# Reading a minibinder's interface with a cupin protein

The starting design is a 68-residue minibinder that lies with its third helix and first strand against a cupin domain-containing protein from Actinomycetota. All structures and binding effects here are computed predictions, not measurements.

Target: MKSVNLGDVAAGECAAAADHPQGRTTRRVHGADGQAIRQVLVTLRDGGALADHENPGDASLLVLRGRVRVEAGDDVWEGGEGDFLVIPDRRHNLRARGDAAVLLSFARVRPAPVGPEGA

Starting binder: QEEIWEFVSEDPDAAAAVIKALAELDPGYAEELRRQLERQGGKVTRLTIPAPYADRAFDARIMFILNQ

The predicted pose of the binder on its target:
Amino acid sequence: MKSVNLGDVAAGECAAAADHPQGRTTRRVHGADGQAIRQVLVTLRDGGALADHENPGDASLLVLRGRVRVEAGDDVWEGGEGDFLVIPDRRHNLRARGDAAVLLSFARVRPAPVGPEGA
Amino acid sequence: QEEIWEFVSEDPDAAAAVIKALAELDPGYAEELRRQLERQGGKVTRLTIPAPYADRAFDARIMFILNQ
Repeated sequence: MKSVNLGDVAAGECAAAADHPQGRTTRRVHGADGQAIRQVLVTLRDGGALADHENPGDASLLVLRGRVRVEAGDDVWEGGEGDFLVIPDRRHNLRARGDAAVLLSFARVRPAPVGPEGA
Repeated sequence: QEEIWEFVSEDPDAAAAVIKALAELDPGYAEELRRQLERQGGKVTRLTIPAPYADRAFDARIMFILNQ
């Protein structure tokens, strides 16, 4: 049984983000070979961002600290601590409003079984 | 079954990052993927990646996004 307090990790990573040129840290929390779920803690200083990118699979975002904004085309979402977003299957970005931390969770999307059930 | 991953992307740099990561694991398979990529010609890359490579490929895709 393994555990960690993500609030404590985020606080330490936010302090470390001040030393990074992009004002951002990433830290894998979970996702070894053979495991399905990949979870990464991302911390951002105020104004920090992940630029526009594709959704790599089945993805979600939990806000652990501060506030963030997600844009996907014309759709805009803003959230604070405890807010949770199912990330759309399209290009999106992430921006911090103040110092922020989020837990990103990813899983591979398997091809849907395609066959006669479509009848 | 769940051992197959279909990589779909409009970003050629994402495909390149995945193939580069797989070349460290199996250079022959990575070259096969490069040939598939070259045959497609469209804006959207589609690669079918089987179980021995799927986890490494997915991790490489995630790392590409998170590192720009």

On the binder's helix 3, Phe58 sits among the target's Arg38, Pro56, Phe106, Ala107 and Arg108. Binder Asp55 forms salt bridges with target Arg38 and Arg108, and binder Asp59 with target Arg28 and Arg38. Further along, the binder's Ile62, Ile65 and Leu66 add nonpolar contact, while its Ser9, Glu10 and Arg61 all meet target Glu54.

Each round makes changes to the working design, the best so far, and is compared with it.

## Helix 3 and the N-terminal loop

Round 1 is E2S+F58L+I62V, and the predicted verdict is worse binding. The variant has no reliable placement on the target. Binder Phe58 and Ile62 both rested against target Arg38 and Phe106, so shrinking them together may leave that surface poorly covered. Binder Glu2 had no lasting contact.

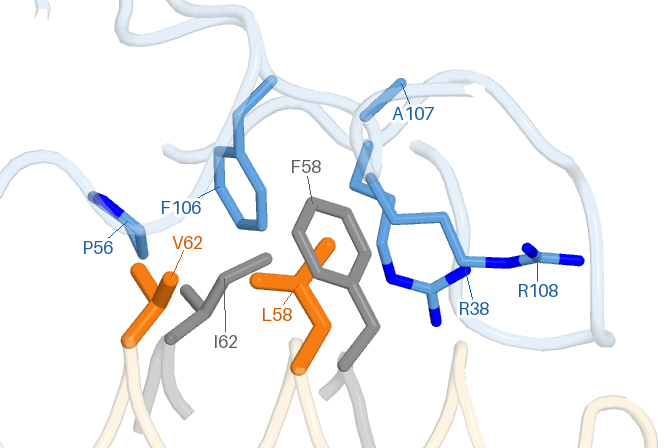
F58L and I62V by target Arg38, Pro56, Phe106 and Arg108, with old side chains gray, new ones orange and target residues blue. These views use one predicted model apiece and draw its polar contacts as dashes; the text counts only contacts that most of the models share.

Carrying F58Y+Q68V in round 2, the binder is predicted to interact more weakly than the working design. Again its position is uncertain. Binder Gln68 only grazed target Arg24, so the hydroxyl added to the well-surrounded ring at 58 is the likelier cause, though this pair cannot establish that.

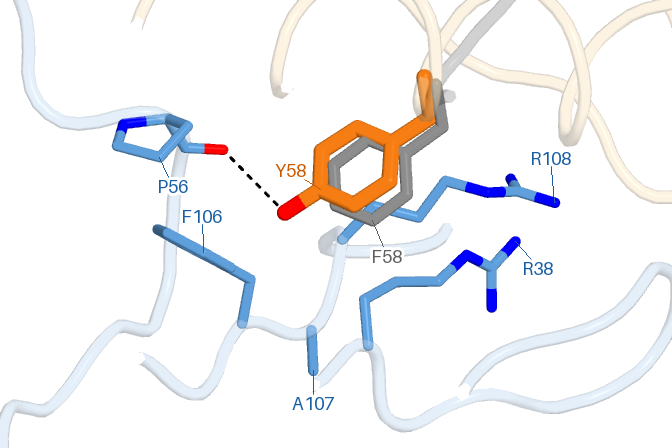
F58Y among target Arg38, Pro56, Phe106, Ala107 and Arg108.

Round 3, E2P+I4G, has essentially no predicted effect. Binder position 2 stays free of the target, and Gly4 brushes the target's Arg108 region as lightly as Ile4 did. Binder Arg61 also loses touch with target Pro56, at no evident cost.

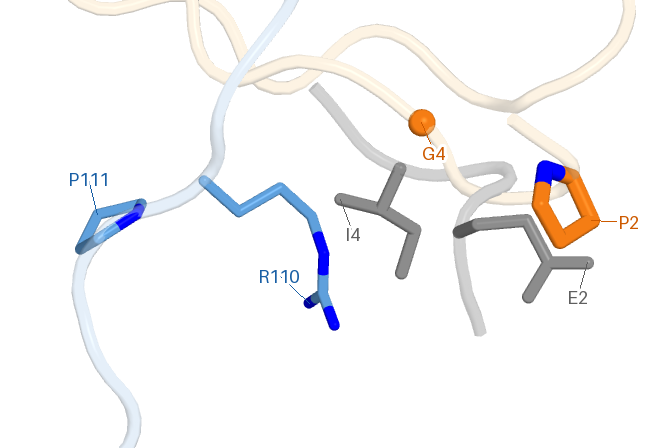
E2P and I4G near target Arg110 and Pro111.

With D59Q in round 4, predicted engagement of the target falls sharply. No dependable pose remains. Binder Asp59 bridged target Arg28 and Arg38, and glutamine can hydrogen-bond but brings no charge. Since this is a lone change, the acid appears important, even with the target's like-charged Asp33 nearby.

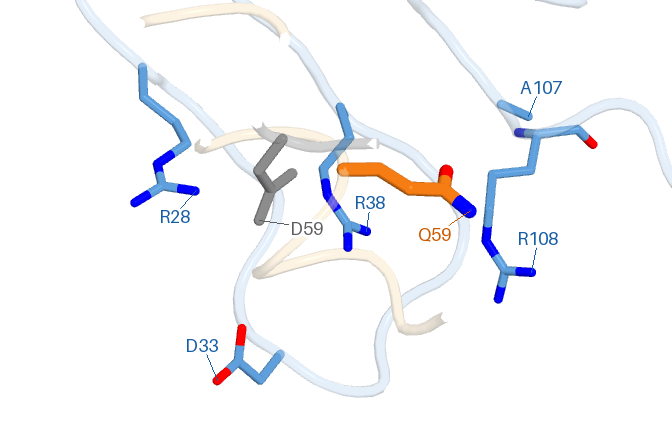
D59Q, superimposed on the earlier design's pose, near target Arg28, Asp33 and Arg38.

For round 5, E6L+E10M+I65G, the verdict is much worse predicted binding. The model cannot settle on a complex. Glycine removes the binder side chain that covered target His53 and Pro56, and it also tends to destabilize helices. That is a plausible cause, but the binder's Glu6, which had no stable contact, and Glu10, whose backbone bonded to target Glu54, change too.

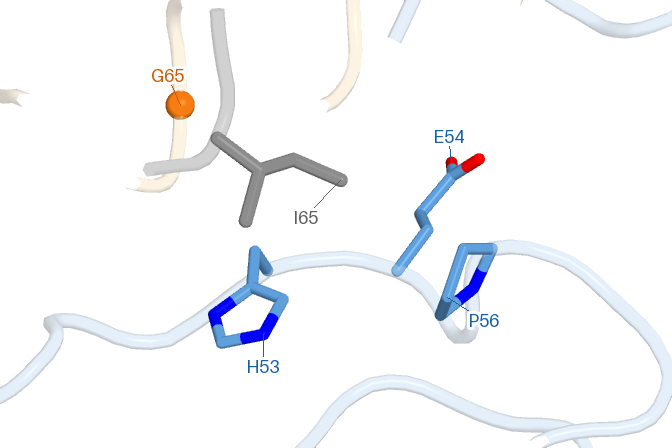
I65G beside target His53, Glu54 and Pro56.

Carrying D55E+R61K+L66E in round 6, the binder is expected to interact far more weakly. Its placement becomes unreliable. The changes at 55 and 61 preserve charge but alter the geometry available for salt bridges, while Glu66 puts an acid where leucine lay against target Val40. That polar mismatch looks costly, although the three effects cannot be separated.

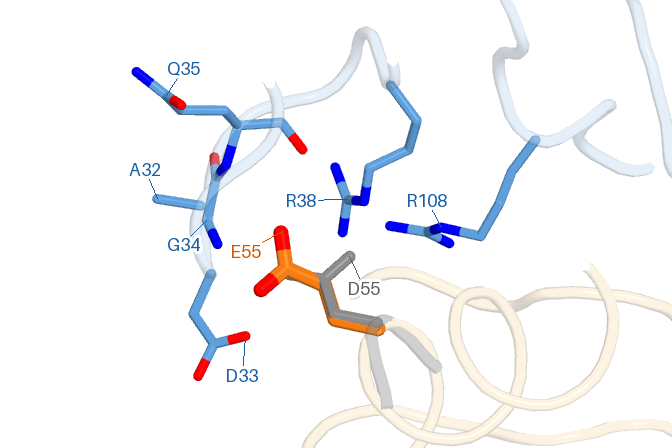
D55E, superimposed on the earlier design's pose, near target Gly34, Arg38 and Arg108.

## Around the target's Arg108

Round 7, A51E, is predicted to be favorable. Binder Ala51, in a loop, made no consistent contact, whereas glutamate reaches target Arg108 and forms a salt bridge. The gain probably comes from adding a complementary charge without giving up an existing contact. A51E joins the working design.

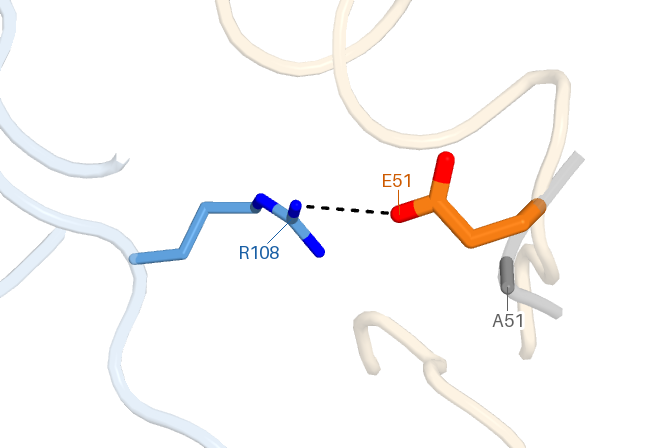
A51E next to target Arg108.

Round 8 takes F58Y alone, and modelled engagement wanes. Binder Tyr58 keeps the neighbors phenylalanine had and adds hydrogen bonds to the backbone of target Pro56 and Ala107, so the contacts do not explain the loss. Perhaps burying the hydroxyl costs more than those bonds repay. Extra hydrogen bonds need not make a better design.

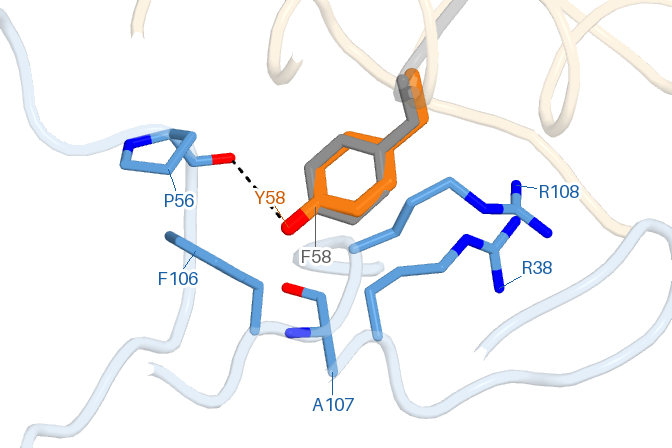
F58Y with target Arg38, Pro56, Phe106, Ala107 and Arg108.

The verdict on round 9, E3D, is that predicted binding holds steady. Binder Glu3 pairs with target Arg110 in the working design, and Asp3 pairs with both Arg108 and Arg110. An added salt bridge from a terminal loop may be too exposed or mobile to matter. Glu3 stays.

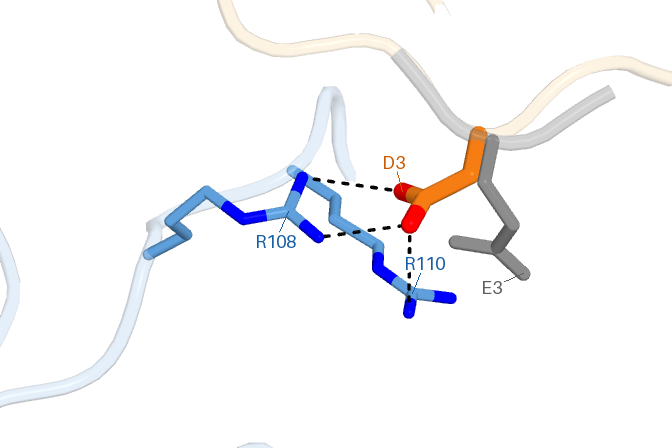
E3D near target Arg108 and Arg110.

Carrying W5F+T48R in round 10, the binder forms a weaker predicted interaction. Its Phe5 leans on target Arg108 as tryptophan did, and neither threonine nor arginine at binder position 48 holds a contact. The smaller ring or the added positive charge facing an arginine-rich target could be responsible, but the contacts leave it open.

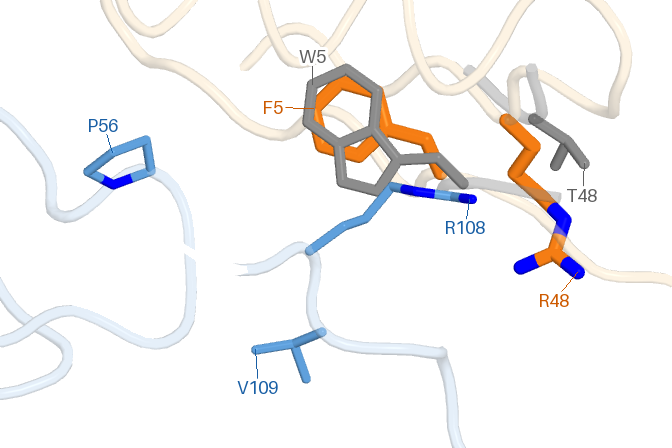
W5F and T48R with target Pro56, Arg108 and Val109.

## The flanks of helix 3

Round 11, D26N+R61L, makes little predicted difference. Binder position 26 remains off the interface. Leu61 gives up the salt bridge to target Glu54 but stays against target Pro56. Meanwhile, binder Ile62, Leu66 and Asn67 pick up contacts with target Pro56, Leu104 and Thr26, respectively. The bridge seems dispensable, or else these gains offset it. Neither change is kept.

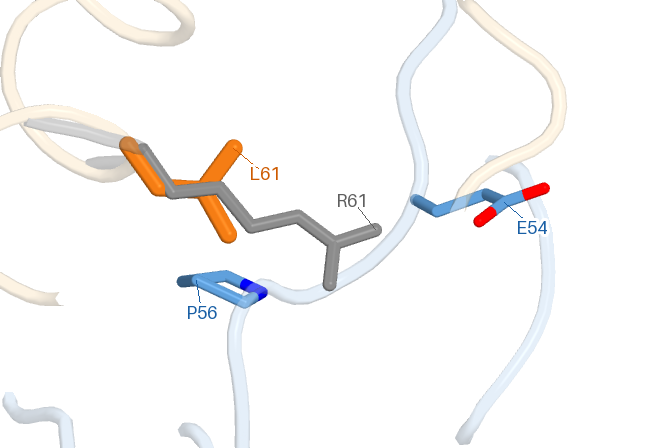
R61L beside target Glu54 and Pro56.

With W5E+D55H in round 12, predicted engagement declines. The complex has no trustworthy arrangement. The binder loses both the ring that lay against target Arg108 and the acid that bridged target Arg38 and Arg108. Histidine is a poor substitute for a carboxylate, and the new Glu5 evidently does not rescue the pair.

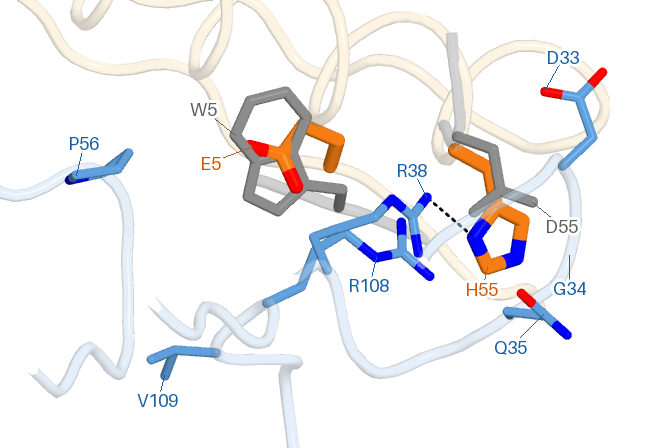
D55H and W5E near target Gly34, Arg38, Pro56 and Arg108.

Round 13 is E10L+D55E+I65V, and predicted binding worsens. Binder Leu10 keeps the backbone bond to target Glu54. Glu55 retains its salt bridges, but trades a hydrogen bond with target Gly34 for one with target Arg38. Binder Val65 still touches target His53 but no longer reaches Pro56. Despite new contacts elsewhere on the helix, a longer acid or a shorter hydrophobe may fit less well.

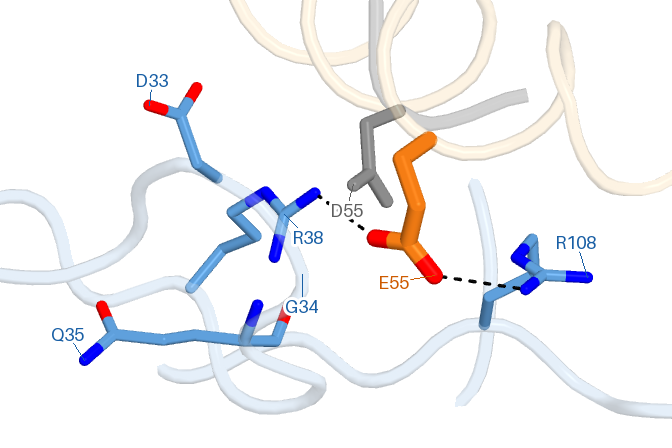
D55E beside target Gly34, Arg38 and Arg108.

## The end of helix 3 and the target's sheet

Carrying W5Y+L66F in round 14, the binder is predicted to interact more strongly than the working design. Its Tyr5 continues to rest on target Arg108. Leu66 had been touching target Thr26, Val40 and Leu50, and Phe66 extends that coverage to Val42 and Leu104, though its backbone bond to target Arg24 drops out. Binder Ile4 and Ile65 also gain contacts with target Arg108 and Phe106, respectively. Both changes carry forward.

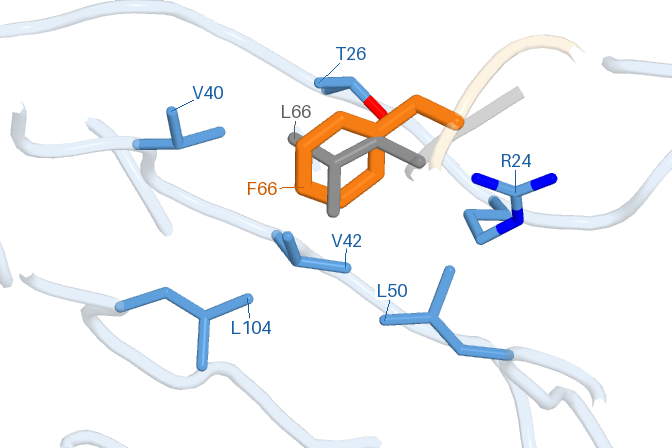
L66F against target Thr26, Val40, Val42, Leu50 and Leu104.

Round 15, the reversion F66L, is predicted to be unfavorable. Binder Leu66 recovers the backbone bond to target Arg24 but loses Thr26, Val42 and Leu104, and binder Ile65 leaves target Phe106. Because Tyr5 stays in place, this isolates a benefit of Phe66, probably from covering more of this largely nonpolar patch.

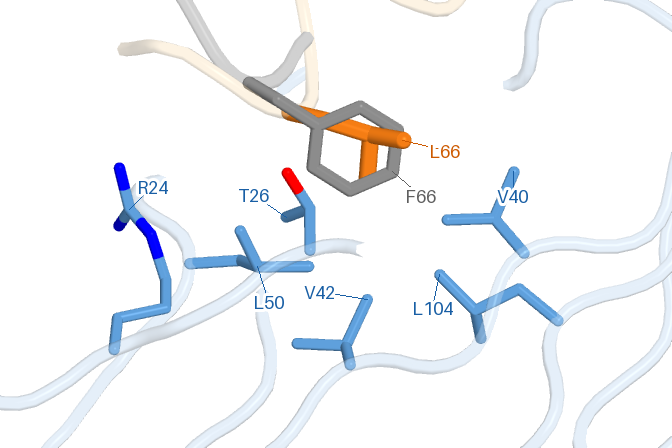
F66L with target Arg24, Thr26, Val40, Val42, Leu50 and Leu104.

## Strand 1 and the neighboring target loops

With I4G+R61F in round 16, computed engagement intensifies. Binder Gly4 keeps the backbone bond to target Arg108, while Phe61 lies against target Pro56 without arginine's salt bridge to Glu54. The binder's first strand also gains contacts: Tyr5 bonds to the backbone of target Pro56, and Glu6 pairs backbone to backbone with target Val109. Aromatic rings suit proline, and glycine may let the strand settle, but neither change is isolated. Both enter the working design.

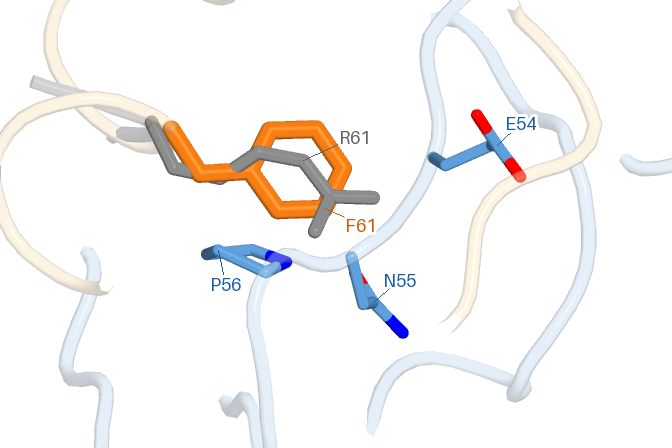
R61F beside target Glu54, Asn55 and Pro56.

The verdict on round 17, E6D+D55N, is worse predicted binding. Binder Asp6 preserves the contacts with target Val109. Binder Asn55 still reaches target Arg38 and Arg108, but through neutral hydrogen bonds instead of salt bridges. Lost charge is the natural suspect, although aspartate is also a poorer strand former than glutamate.

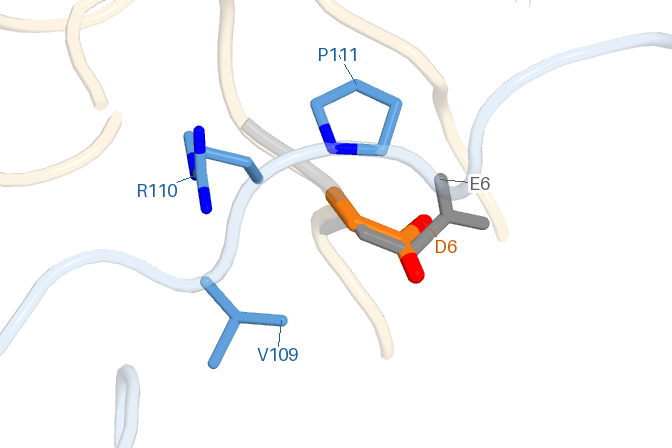
E6D along target Val109, Arg110 and Pro111.

Carrying E10R in round 18, the binder roughly matches the working design in predicted binding. Position 10 bonds to target Glu54 through its backbone, which presumably explains why reversing the charge matters so little. Binder Ala54 also slips off target Arg108. The change is not retained.

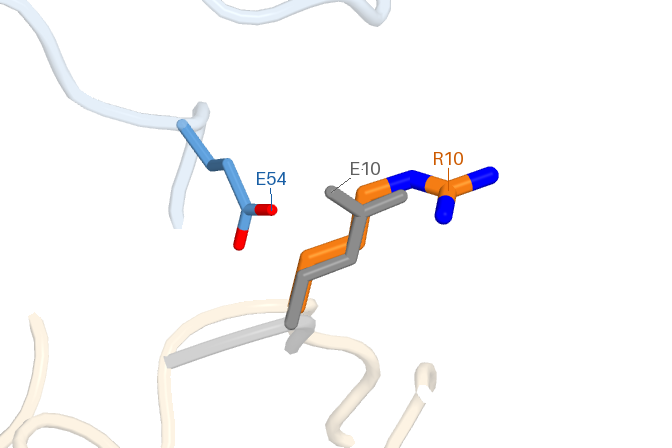
E10R near target Glu54.

Round 19, E3P+V8R+Q36E, is predicted to be favorable. Binder Val8 only skimmed target Glu54, whereas Arg8 forms a salt bridge with target Asp89. Pro3 itself makes only glancing contact, but binder Gln1 now rests on target Arg110 and binder Glu2 pairs with the backbone of target Pro111. Binder position 36 remains off the interface. The new bridge and a stiffer N-terminus could both contribute, and all three changes are kept.

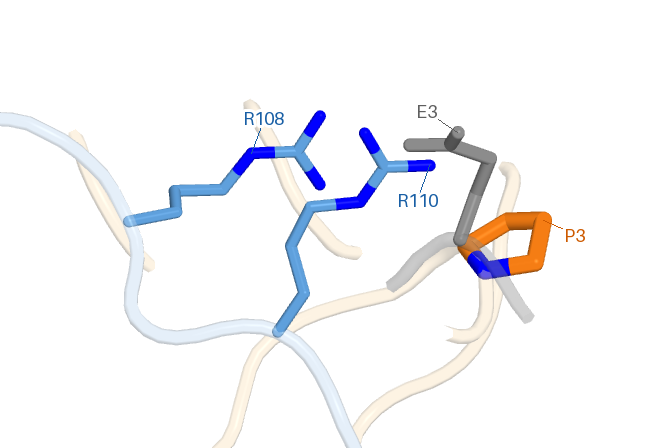
E3P near target Arg108 and Arg110.

## The complete interface

The best design overall carries E3P+I4G+W5Y+V8R+Q36E+A51E+R61F+L66F. It is predicted to bind far better than the start, with a confidently modelled interface.

Final binder: QEPGYEFRSEDPDAAAAVIKALAELDPGYAEELRRELERQGGKVTRLTIPEPYADRAFDAFIMFIFNQ

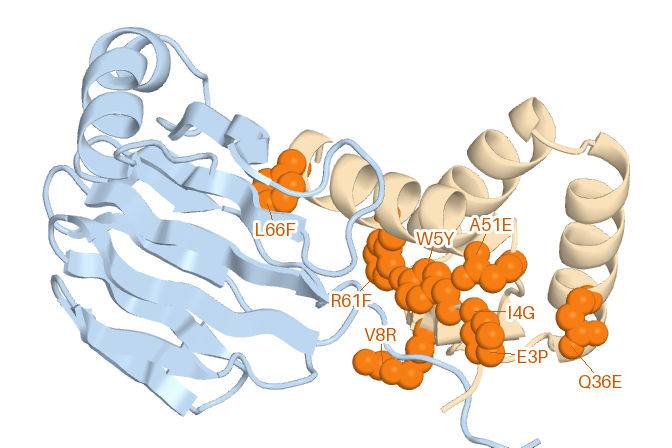
The final complex, with the target pale blue, the binder pale orange and side chains that differ from the start as orange spheres.

The predictions favor acids facing the target's Arg28, Arg38 and Arg108: aspartate at binder positions 55 and 59, and glutamate at 51. Single changes support 51 and 59, while the evidence for 55 comes from combinations.

They also favor phenylalanine at binder position 58, between target Arg38, Pro56 and Phe106, and at 66, over target Val40, Val42, Leu50 and Leu104. Around the target's Pro56, the best design presents Phe61, Ile62 and Ile65. Along the target's stretch from Arg108 to Pro111, it offers Tyr5 and backbone pairing, with its Arg8 reaching target Asp89. Those features were never isolated, so they are best treated as a package.

On these predictions, avoid neutralizing the helix's acids, adding a hydroxyl at 58, or shrinking the hydrophobes at 58, 62, 65 and 66. Additional polar contacts are no guarantee of improvement, and the side chains at binder positions 3 and 10 appear to leave room for variation.